Sigma-70, the RNA polymerase subunit that helps the enzyme find promoters, offers this binder a surface built mostly from helices, with a loop and the chain's first residues at its edges. It is a mixed patch: arginines and lysines supply positive charge, tyrosines and a tryptophan supply flat aromatic faces, and a lone glutamate adds a spot of negative charge. The binder is a small protein of 93 residues, with a few strands at the front and helices behind.

Target, sigma-70 (possibly one domain of it): MTTEEVKKILKNASEAVRAYRLARDKANNYGEILSGGKGIRYDSDGGTHERKGNPVENAYCVLADYQTEAHELFVKMNEARQTAEKLIASVPDPAQREVLTRRYIIGERWEDIAVCMNFSARRIYQIHGYALKNISLNFTIHL
Starting binder: DNENSLLGDFEHEDLLFFFDAKTKELSVYVEGDDDDTYAIKLTEEDAKFLSKVKTDKDFEKFYKKLKKHYPKEFKKIEKKVKKLKLKKKLKKR

Here is the predicted structure of the unmutated complex.
């Protein structure tokens, strides 16, 4: 396995985590709007309540659609994470595993990883580079 | 242990390079970039030459050759470097 192939697997997990989090937050935010208010008012629609269907029913259909999307992305995220976590677990060095986990599983920015681990950004890049080389060496042939 | 083994293989300005001789891959990190790293699959000839480079000064000569041999990859990298340099100027104000 090349370091490019290793990065693709890790990035796919990272992108899937980010996509799920966005969809989850969208559904949660819309759900809070609906539970905190008394539903959607129709007066912004020119005062005609029945022309476009039941506004409360339509709003809960939108919420259900957001929740379905979030669920589908959650499943996709779990599949991508399982593959990435297998690669990360192959790395014997704890600092290398932590950098990869923070970056690709949790979804932290490079600057935030450096702060959390008390390293410079350059040091984090070096640890990351060595981690990719270690995974590449451990998986020289595709599984 | 060996602190020099933790610095990566080569540096050039805002770029940090890691070379894997087995895969012939040159990984490129752009300082300050939160996006992905860049990878360049080297030809057999370029990989053999880079395996013999020992100093950053020798790598600088090879870097000019890299830009000529891998123009698409380095165009992406240079675009990112330019974008990040502009971002740093705005923050320093």
């Amino acid at each position: 396995m090349t370091t490019e192939e290793v990065k693709k697997i890790l990035k796919n997990a990272s992108e899937a985590v980010r996509a799920y989090r966005l969809a989850r937050d969208k559904a949660n935010n819309y759900g809070e709007i609906l539970s905190g208010g008394k539903g959607i008012r129709y007066d912004s629609d020119g005062g005609t309540h029945e022309r476009k269907g039941n506004p409360v029913e339509n709003a809960y259909c939108v919420l259900a659609d957001y929740q379905t999307e979030a669920h589908e992305l959650f499943v996709k995220m779990n599949e991508a994470r399982q593959t990435a976590e297998k690669l990360i677990a192959s790395v014997p060095d704890p600092a290398q595993r932590e950098v990869l986990t923070r970056r690709y599983i949790i979804g932290e920015r490079w600057e935030d990883i450096a702060v959390c681990m008390n390293f410079s950004a350059r040091r984090i890049y070096q640890i990351h580079g060595y981690a990719l080389k270690n995974i590449s060496l451990n998986f020289t042939i595709h599984l | 242990d060996n602190e020099n083994s933790l610095l990566g293989d080569f540096e050039h300005e805002d770029l940090l390079f890691f070379f894997d001789a087995k895969t012939k891959e040159l990984s490129v990190y752009v300082e300050g970039d939160d996006d992905d790293t860049y990878a360049i699959k080297l030809t057999e000839e370029d990989a053999k030459f880079l395996s013999k480079v020992k100093t950053d000064k020798d790598f600088e000569k090879f870097y000019k050759k890299l830009k000529k041999h891998y123009p698409k990859e380095f165009k992406k990298i240079e675009k990112k470097v330019k974008k990040l340099k502009l971002k740093k100027k705005l923050k320093k104000r």

Everything here, structures and binding effects alike, comes out of computation; nothing was measured at the bench. The model can't place the starting binder on the target with any certainty, so for now there are no contacts to reason from, only general chemistry. Each mutant is compared with the working design, the best one so far.

Problem: Hey, L7N+Y29L: good idea or bad idea for binding? Position 7 is in a loop near the front of the binder, and position 29 is in strand 3.

Solution: Bad idea; predicted binding drops. Asparagine makes position 7 polar, while leucine costs Tyr29 its ring and hydroxyl. With no reliable pose and two edits at once, the blame can't be divided. The working design stays as it was.

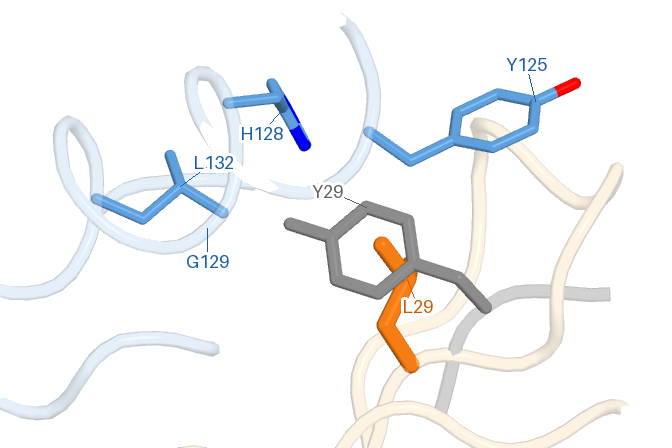
Y29L, with the old side chain in gray, the new one in orange and target residues Tyr125, His128, Gly129 and Leu132 in blue. Throughout, dashed lines are the polar contacts of just the one model drawn; the discussion ignores those that don't recur across predictions.

Problem: Is E25Q harmful or helpful to the complex with the target? The edit is in strand 3 and trades a negative charge for a neutral side chain of nearly the same size.

Solution: Neither; it is predicted to be roughly neutral. The shape barely changes, which may be why little else does, but no dependable contacts exist to check that. The edit is not carried forward.

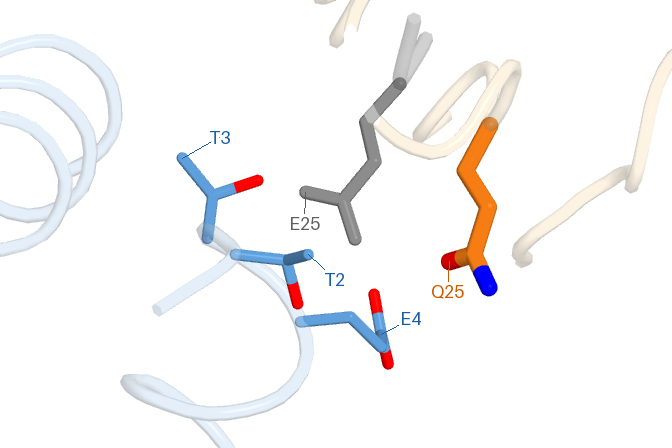
E25Q, shown beside target residues Thr2, Thr3 and Glu4.

Problem: Is the L6V+A39H variant worse at binding than the working design? One edit trims a greasy loop residue; the other puts a bulkier, polar ring on strand 4.

Solution: Yes, it is predicted to be worse. Either edit could be responsible, and without a trustworthy pose the model can't say which. Leu6 and Ala39 stay.

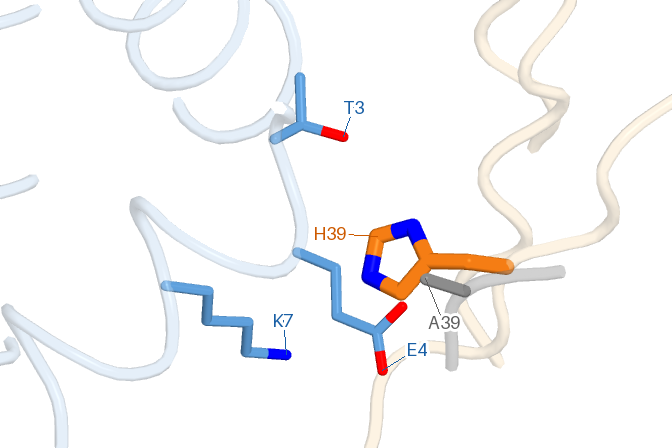
A39H, shown beside target residues Thr3, Glu4 and Lys7.

Problem: Hey, L6F+D34Y: good idea or bad idea for binding? Both edits bring aromatic rings into loops, and the second also removes a negative charge.

Solution: Bad idea; binding is expected to fall. Losing the charge of Asp34 may hurt on a surface this rich in arginine and lysine, though L6F could share the blame. The working design is unchanged.

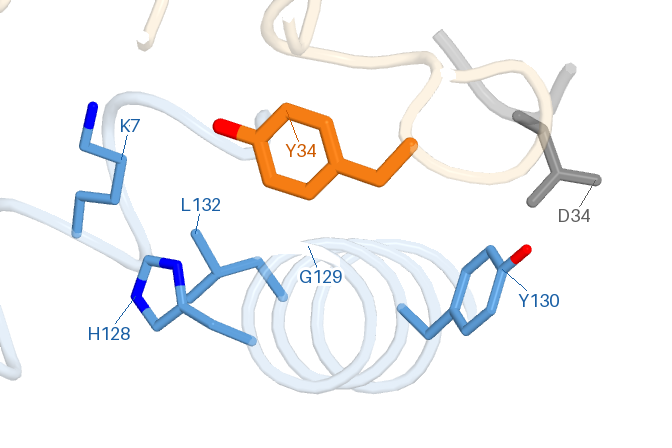
D34Y, with the old binder laid onto the new pose, near target residues Lys7, His128, Gly129, Tyr130 and Leu132.

Problem: Is G8D+D36R harmful or helpful to the complex with the target? Both positions are in loops. One gains a negative charge, and the other flips from negative to positive.

Solution: Harmful, by prediction. An arginine at position 36 might be repelled by the target's own positive charges, but the mutant has no reliable pose and G8D came along too. Neither edit is kept.

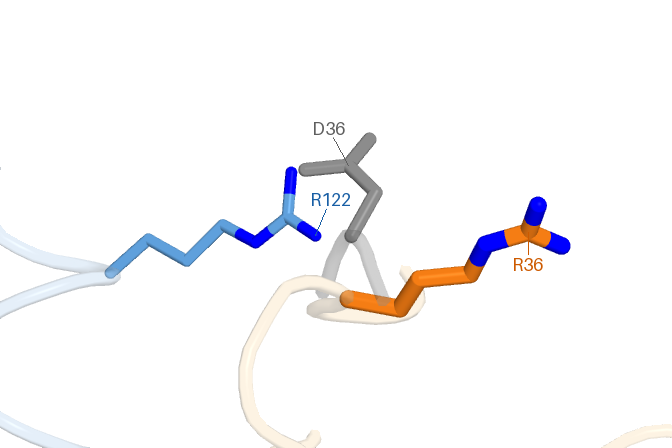
D36R, with the old binder laid onto the new pose, near target residue Arg122.

Problem: Is the D34F variant worse at binding than the working design? This time position 34 changes alone, from a small charged residue to a large greasy one.

Solution: Yes, worse, according to the model. With no second edit to share the blame, the loss belongs to position 34. It fits the idea that the negative charge matters there, though no contacts can yet confirm it. Asp34 remains.

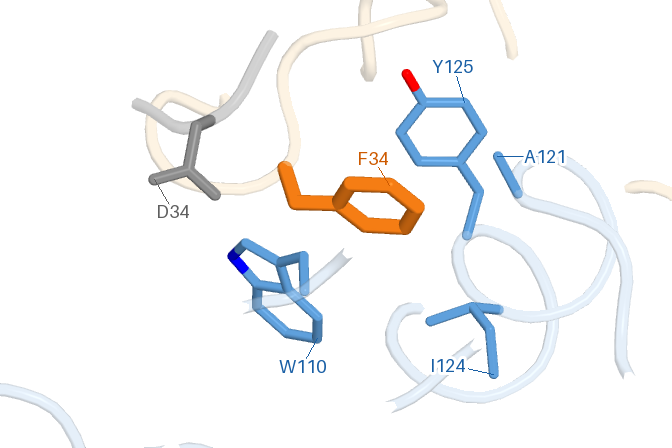
D34F, with the old binder laid onto the new pose, near target residues Trp110, Ala121, Ile124 and Tyr125.

Problem: Hey, L16D: good idea or bad idea for binding? Position 16 is in strand 2, where leucine gives way to a charged aspartate.

Solution: Bad idea; computed binding drops. A likely reason is that aspartate gives up the greasy surface leucine offered. The pose is still too uncertain to show what Leu16 was touching. The edit is dropped.

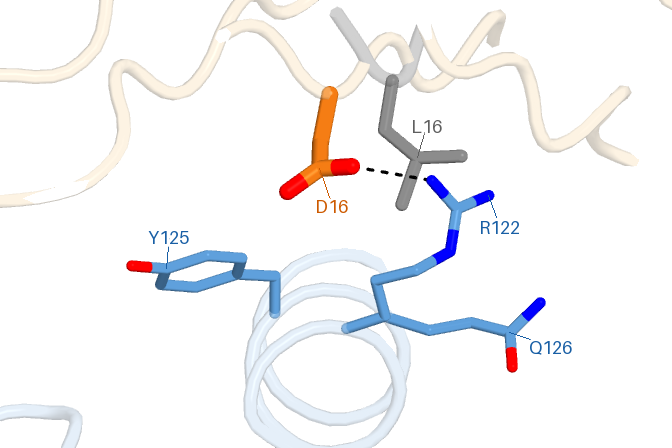
L16D, shown beside target residues Arg122, Tyr125 and Gln126.

Problem: Is D9Q+L16F harmful or helpful to the complex with the target? In strand 1 an aspartate becomes a longer, neutral glutamine; in strand 2 a leucine becomes a phenylalanine.

Solution: Helpful, the model predicts, and now the pose can be read. Gln9 hydrogen-bonds to the target's Gln126 and Tyr130, and Phe16 rests against Arg122, Tyr125 and Gln126. The aromatic ring plausibly suits that patch, but the two edits arrived together, so neither earns sole credit. Both join the working design.

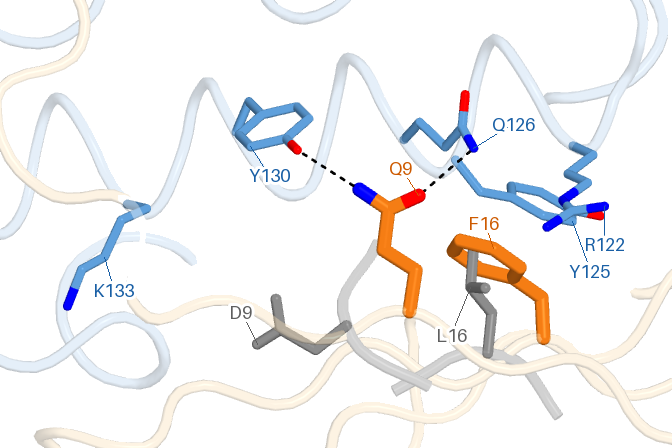
D9Q+L16F, shown beside target residues Arg122, Tyr125, Gln126, Tyr130 and Lys133.

Problem: Is the L6P+L7E variant worse at binding than the working design? Two neighboring loop leucines are replaced, one by rigid proline and one by charged glutamate.

Solution: No, it's predicted to be better. That is surprising from the contacts at position 7: Leu7 had lain against Tyr130 and Lys133, while Glu7 holds nothing steadily. Pro6 only grazes Gln126 and Tyr130, and the binder's Asp20 loses its salt bridge with Lys133. Elsewhere, Glu25 gains hydrogen bonds to the backbone of Thr3 and Glu4, and Tyr29 gains one to the backbone of Gly129. Those may account for the improvement. Both edits are kept.

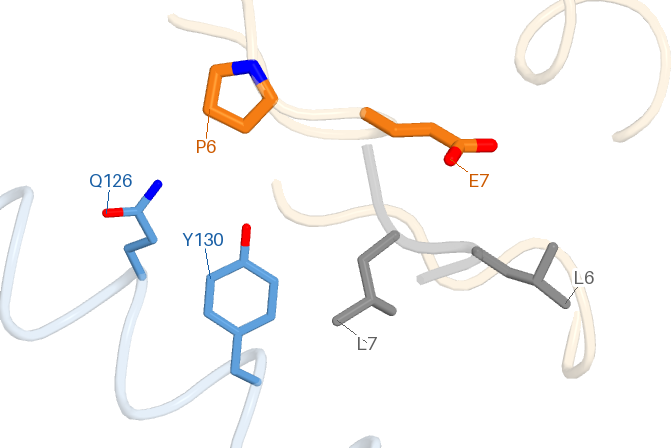
L6P+L7E, with the old binder laid onto the new pose, near target residues Gln126 and Tyr130.

Problem: Hey, D1S: good idea or bad idea for binding? The edit is at the binder's very first residue.

Solution: Neither, really. Predicted binding holds steady. Neither Asp1 nor Ser1 has a lasting contact with the target, so there is little here for the swap to disturb. Asp1 stays.

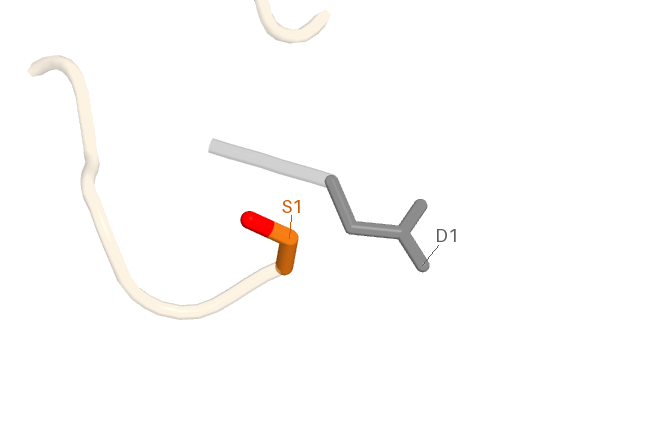
D1S, with the old binder laid onto the new pose; no target residue is close enough to be drawn.

Problem: Is G32P harmful or helpful to the complex with the target? The most flexible amino acid, here in a loop, becomes the most rigid.

Solution: Harmful, and the predicted loss is large. Gly32 had only brushed the target's Glu111 and Tyr125, so lost contacts alone hardly explain it. With proline the model no longer finds a dependable pose at all, perhaps because the loop can't take its usual shape. Gly32 is retained.

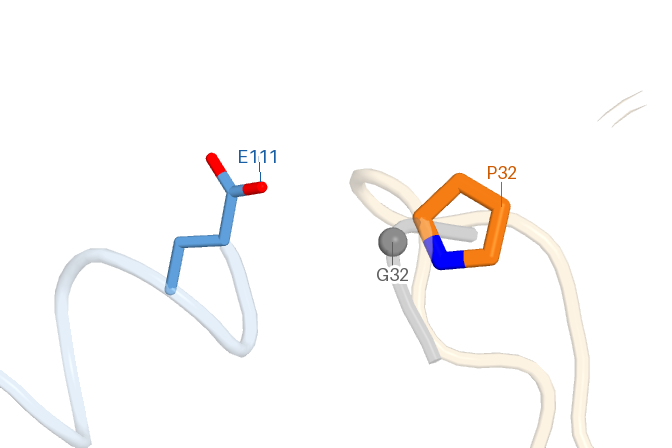
G32P, with the variant laid onto the earlier design's pose, near target residue Glu111.

Problem: Is the A39I variant worse at binding than the working design? In strand 4, a tiny side chain becomes a larger greasy one.

Solution: No, it's better, by prediction. Ala39 made only slight contact with Glu4 and Lys7, whereas Ile39 lies firmly against Thr3, Glu4 and Lys7. Glu25 also comes to rest on Thr2. The cost is a hydrogen bond from the binder's Thr37 to Lys7. The extra greasy surface probably outweighs it, and Ile39 is carried forward.

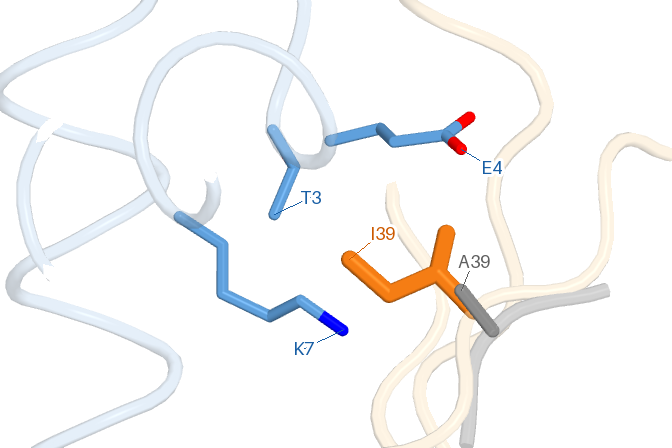
A39I, shown beside target residues Thr3, Glu4 and Lys7.

Problem: Hey, E7L: good idea or bad idea for binding? This restores the original leucine at position 7, now beside Pro6.

Solution: Bad idea; binding is predicted to fall sharply. Leu7 does recover its place against Tyr130 and Lys133, where Glu7 had no steady contact, so the contacts point the wrong way and don't explain the loss. The test does isolate position 7, and the model clearly prefers glutamate there. Glu7 stays.

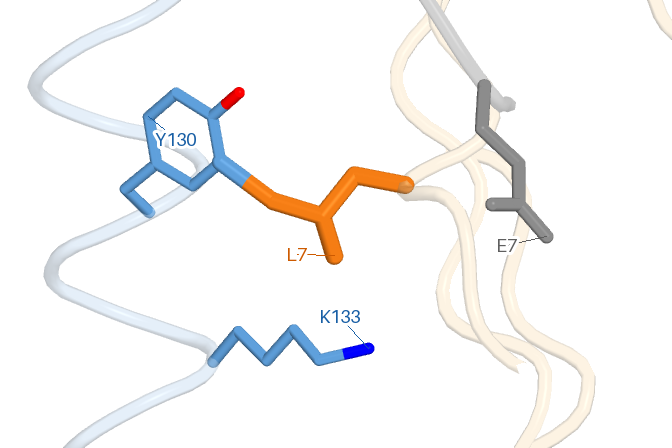
E7L, shown beside target residues Tyr130 and Lys133.

Problem: Is E31L+D34Q harmful or helpful to the complex with the target? Two loop residues each lose a negative charge.

Solution: Harmful, the prediction says. Asp34 had salt bridges with Arg103 and Arg109. Gln34 keeps hydrogen bonds around Arg103 and Trp110 and adds one to Glu111, but being neutral it can't form those salt bridges, a probable cause of the loss. Leu31 touches the target as lightly as Glu31 did, though its share can't be ruled out. Neither edit is adopted.

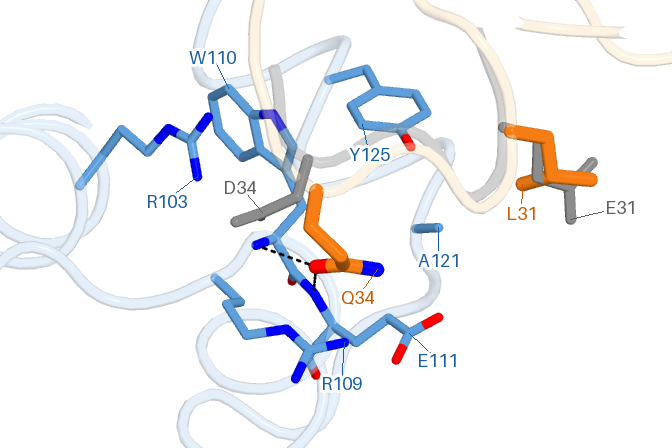
E31L+D34Q, shown beside target residues Arg103, Arg109, Trp110, Glu111, Ala121 and Tyr125.

Problem: Is the T37P variant worse at binding than the working design? A small polar loop residue becomes a rigid proline.

Solution: No, it's expected to bind better. The backbone hydrogen bond from position 37 to Lys7 survives, and Pro37 adds contact with Lys7 and His128. Next door, Asp36 gives up its salt bridge with Lys11 for one with Arg103, plus a hydrogen bond to Tyr104. The added nonpolar contact is a reasonable explanation. Pro37 joins the working design.

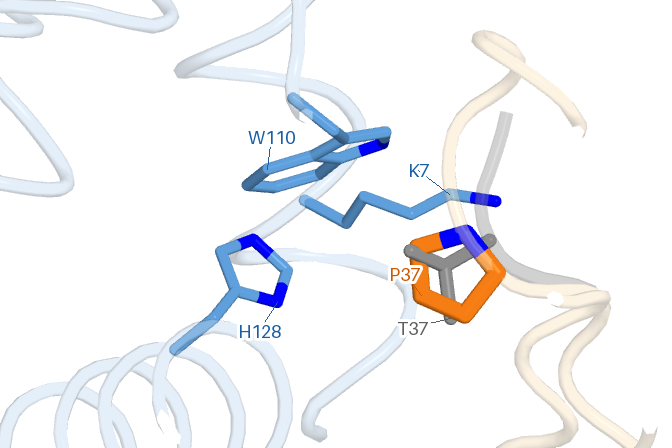
T37P, shown beside target residues Lys7, Trp110 and His128.

Problem: Hey, E7L+E11Q: good idea or bad idea for binding? Leucine returns at position 7, and a strand 1 glutamate loses its charge.

Solution: Bad idea; the predicted drop is large. Gln11 still hydrogen-bonds to Arg122 but loses the salt bridge Glu11 had made, and Tyr29 loses its bond to the backbone of Gly129. Leu7 again settles on Tyr130. Since E7L alone was already very damaging, the part played by E11Q is unclear. Both glutamates stay.

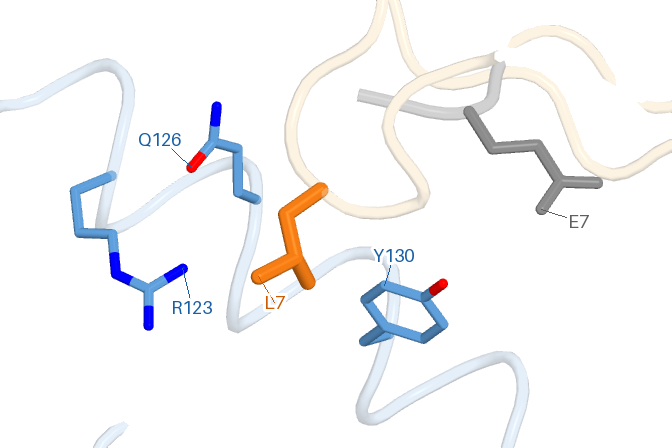
E7L, with the old binder laid onto the new pose, near target residues Arg123, Gln126 and Tyr130.

Problem: Is E31D+D33I harmful or helpful to the complex with the target? One loop edit shortens an acid; the other replaces an acid with a greasy side chain.

Solution: Neither; predicted binding is about the same. Asp31 gains a hydrogen bond to Tyr125, while Ile33 touches Trp110 and Tyr125 as faintly as Asp33 did. Meanwhile Asp34 loses its salt bridge with Arg109 and its backbone hydrogen bond to Arg103. Gains and losses may simply cancel. The edits are not taken up.

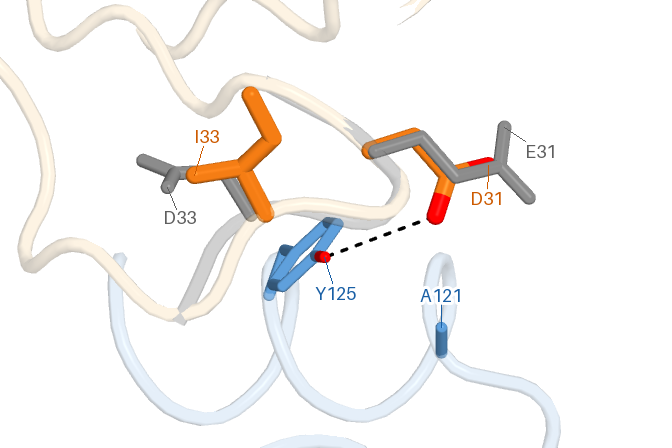
E31D+D33I, shown beside target residues Ala121 and Tyr125.

The overall best is therefore the T37P mutant, which carries D9Q, L16F, L6P, L7E, A39I and T37P together. It is predicted to bind far better than the starting binder, and its pose is one the model trusts.

Final binder: DNENSPEGQFEHEDLFFFFDAKTKELSVYVEGDDDDPYIIKLTEEDAKFLSKVKTDKDFEKFYKKLKKHYPKEFKKIEKKVKKLKLKKKLKKR

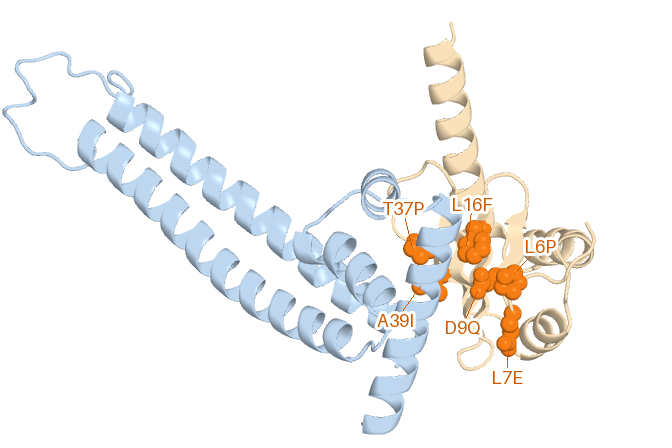
The whole final complex, with the target in pale blue, the binder in pale orange, and the side chains that differ from the start as orange spheres.

So what does this target want from a binder? The predictions favor negative charge opposite its arginines. Asp34 faces Arg103 and Arg109, and every replacement tried there, aromatic or neutral, is predicted to do worse, though only D34F was tested alone. Asp36 pairs with Arg103, and Glu11 with Arg122; both look worth keeping, but their edits were only tried in company.

Around Arg122, Tyr125 and Gln126, the model favors a greasy, preferably aromatic side chain at position 16, and a charge there is predicted to hurt. Gln9 reaches Gln126 and Tyr130 nearby, though its own share of the gain is unproven. Near Thr3, Glu4 and Lys7, a medium-sized greasy residue such as Ile39 fits well, with Pro37 beside it against Lys7 and His128. Tyr29 and Glu25 add hydrogen bonds in the final pose, although E25Q made little difference when tested in the starting binder.

What to avoid, on these predictions: proline at position 32, where glycine seems to be needed, and leucine at position 7, even though it makes more contact than glutamate. That last case is the one to remember: more contact doesn't always mean better predicted binding.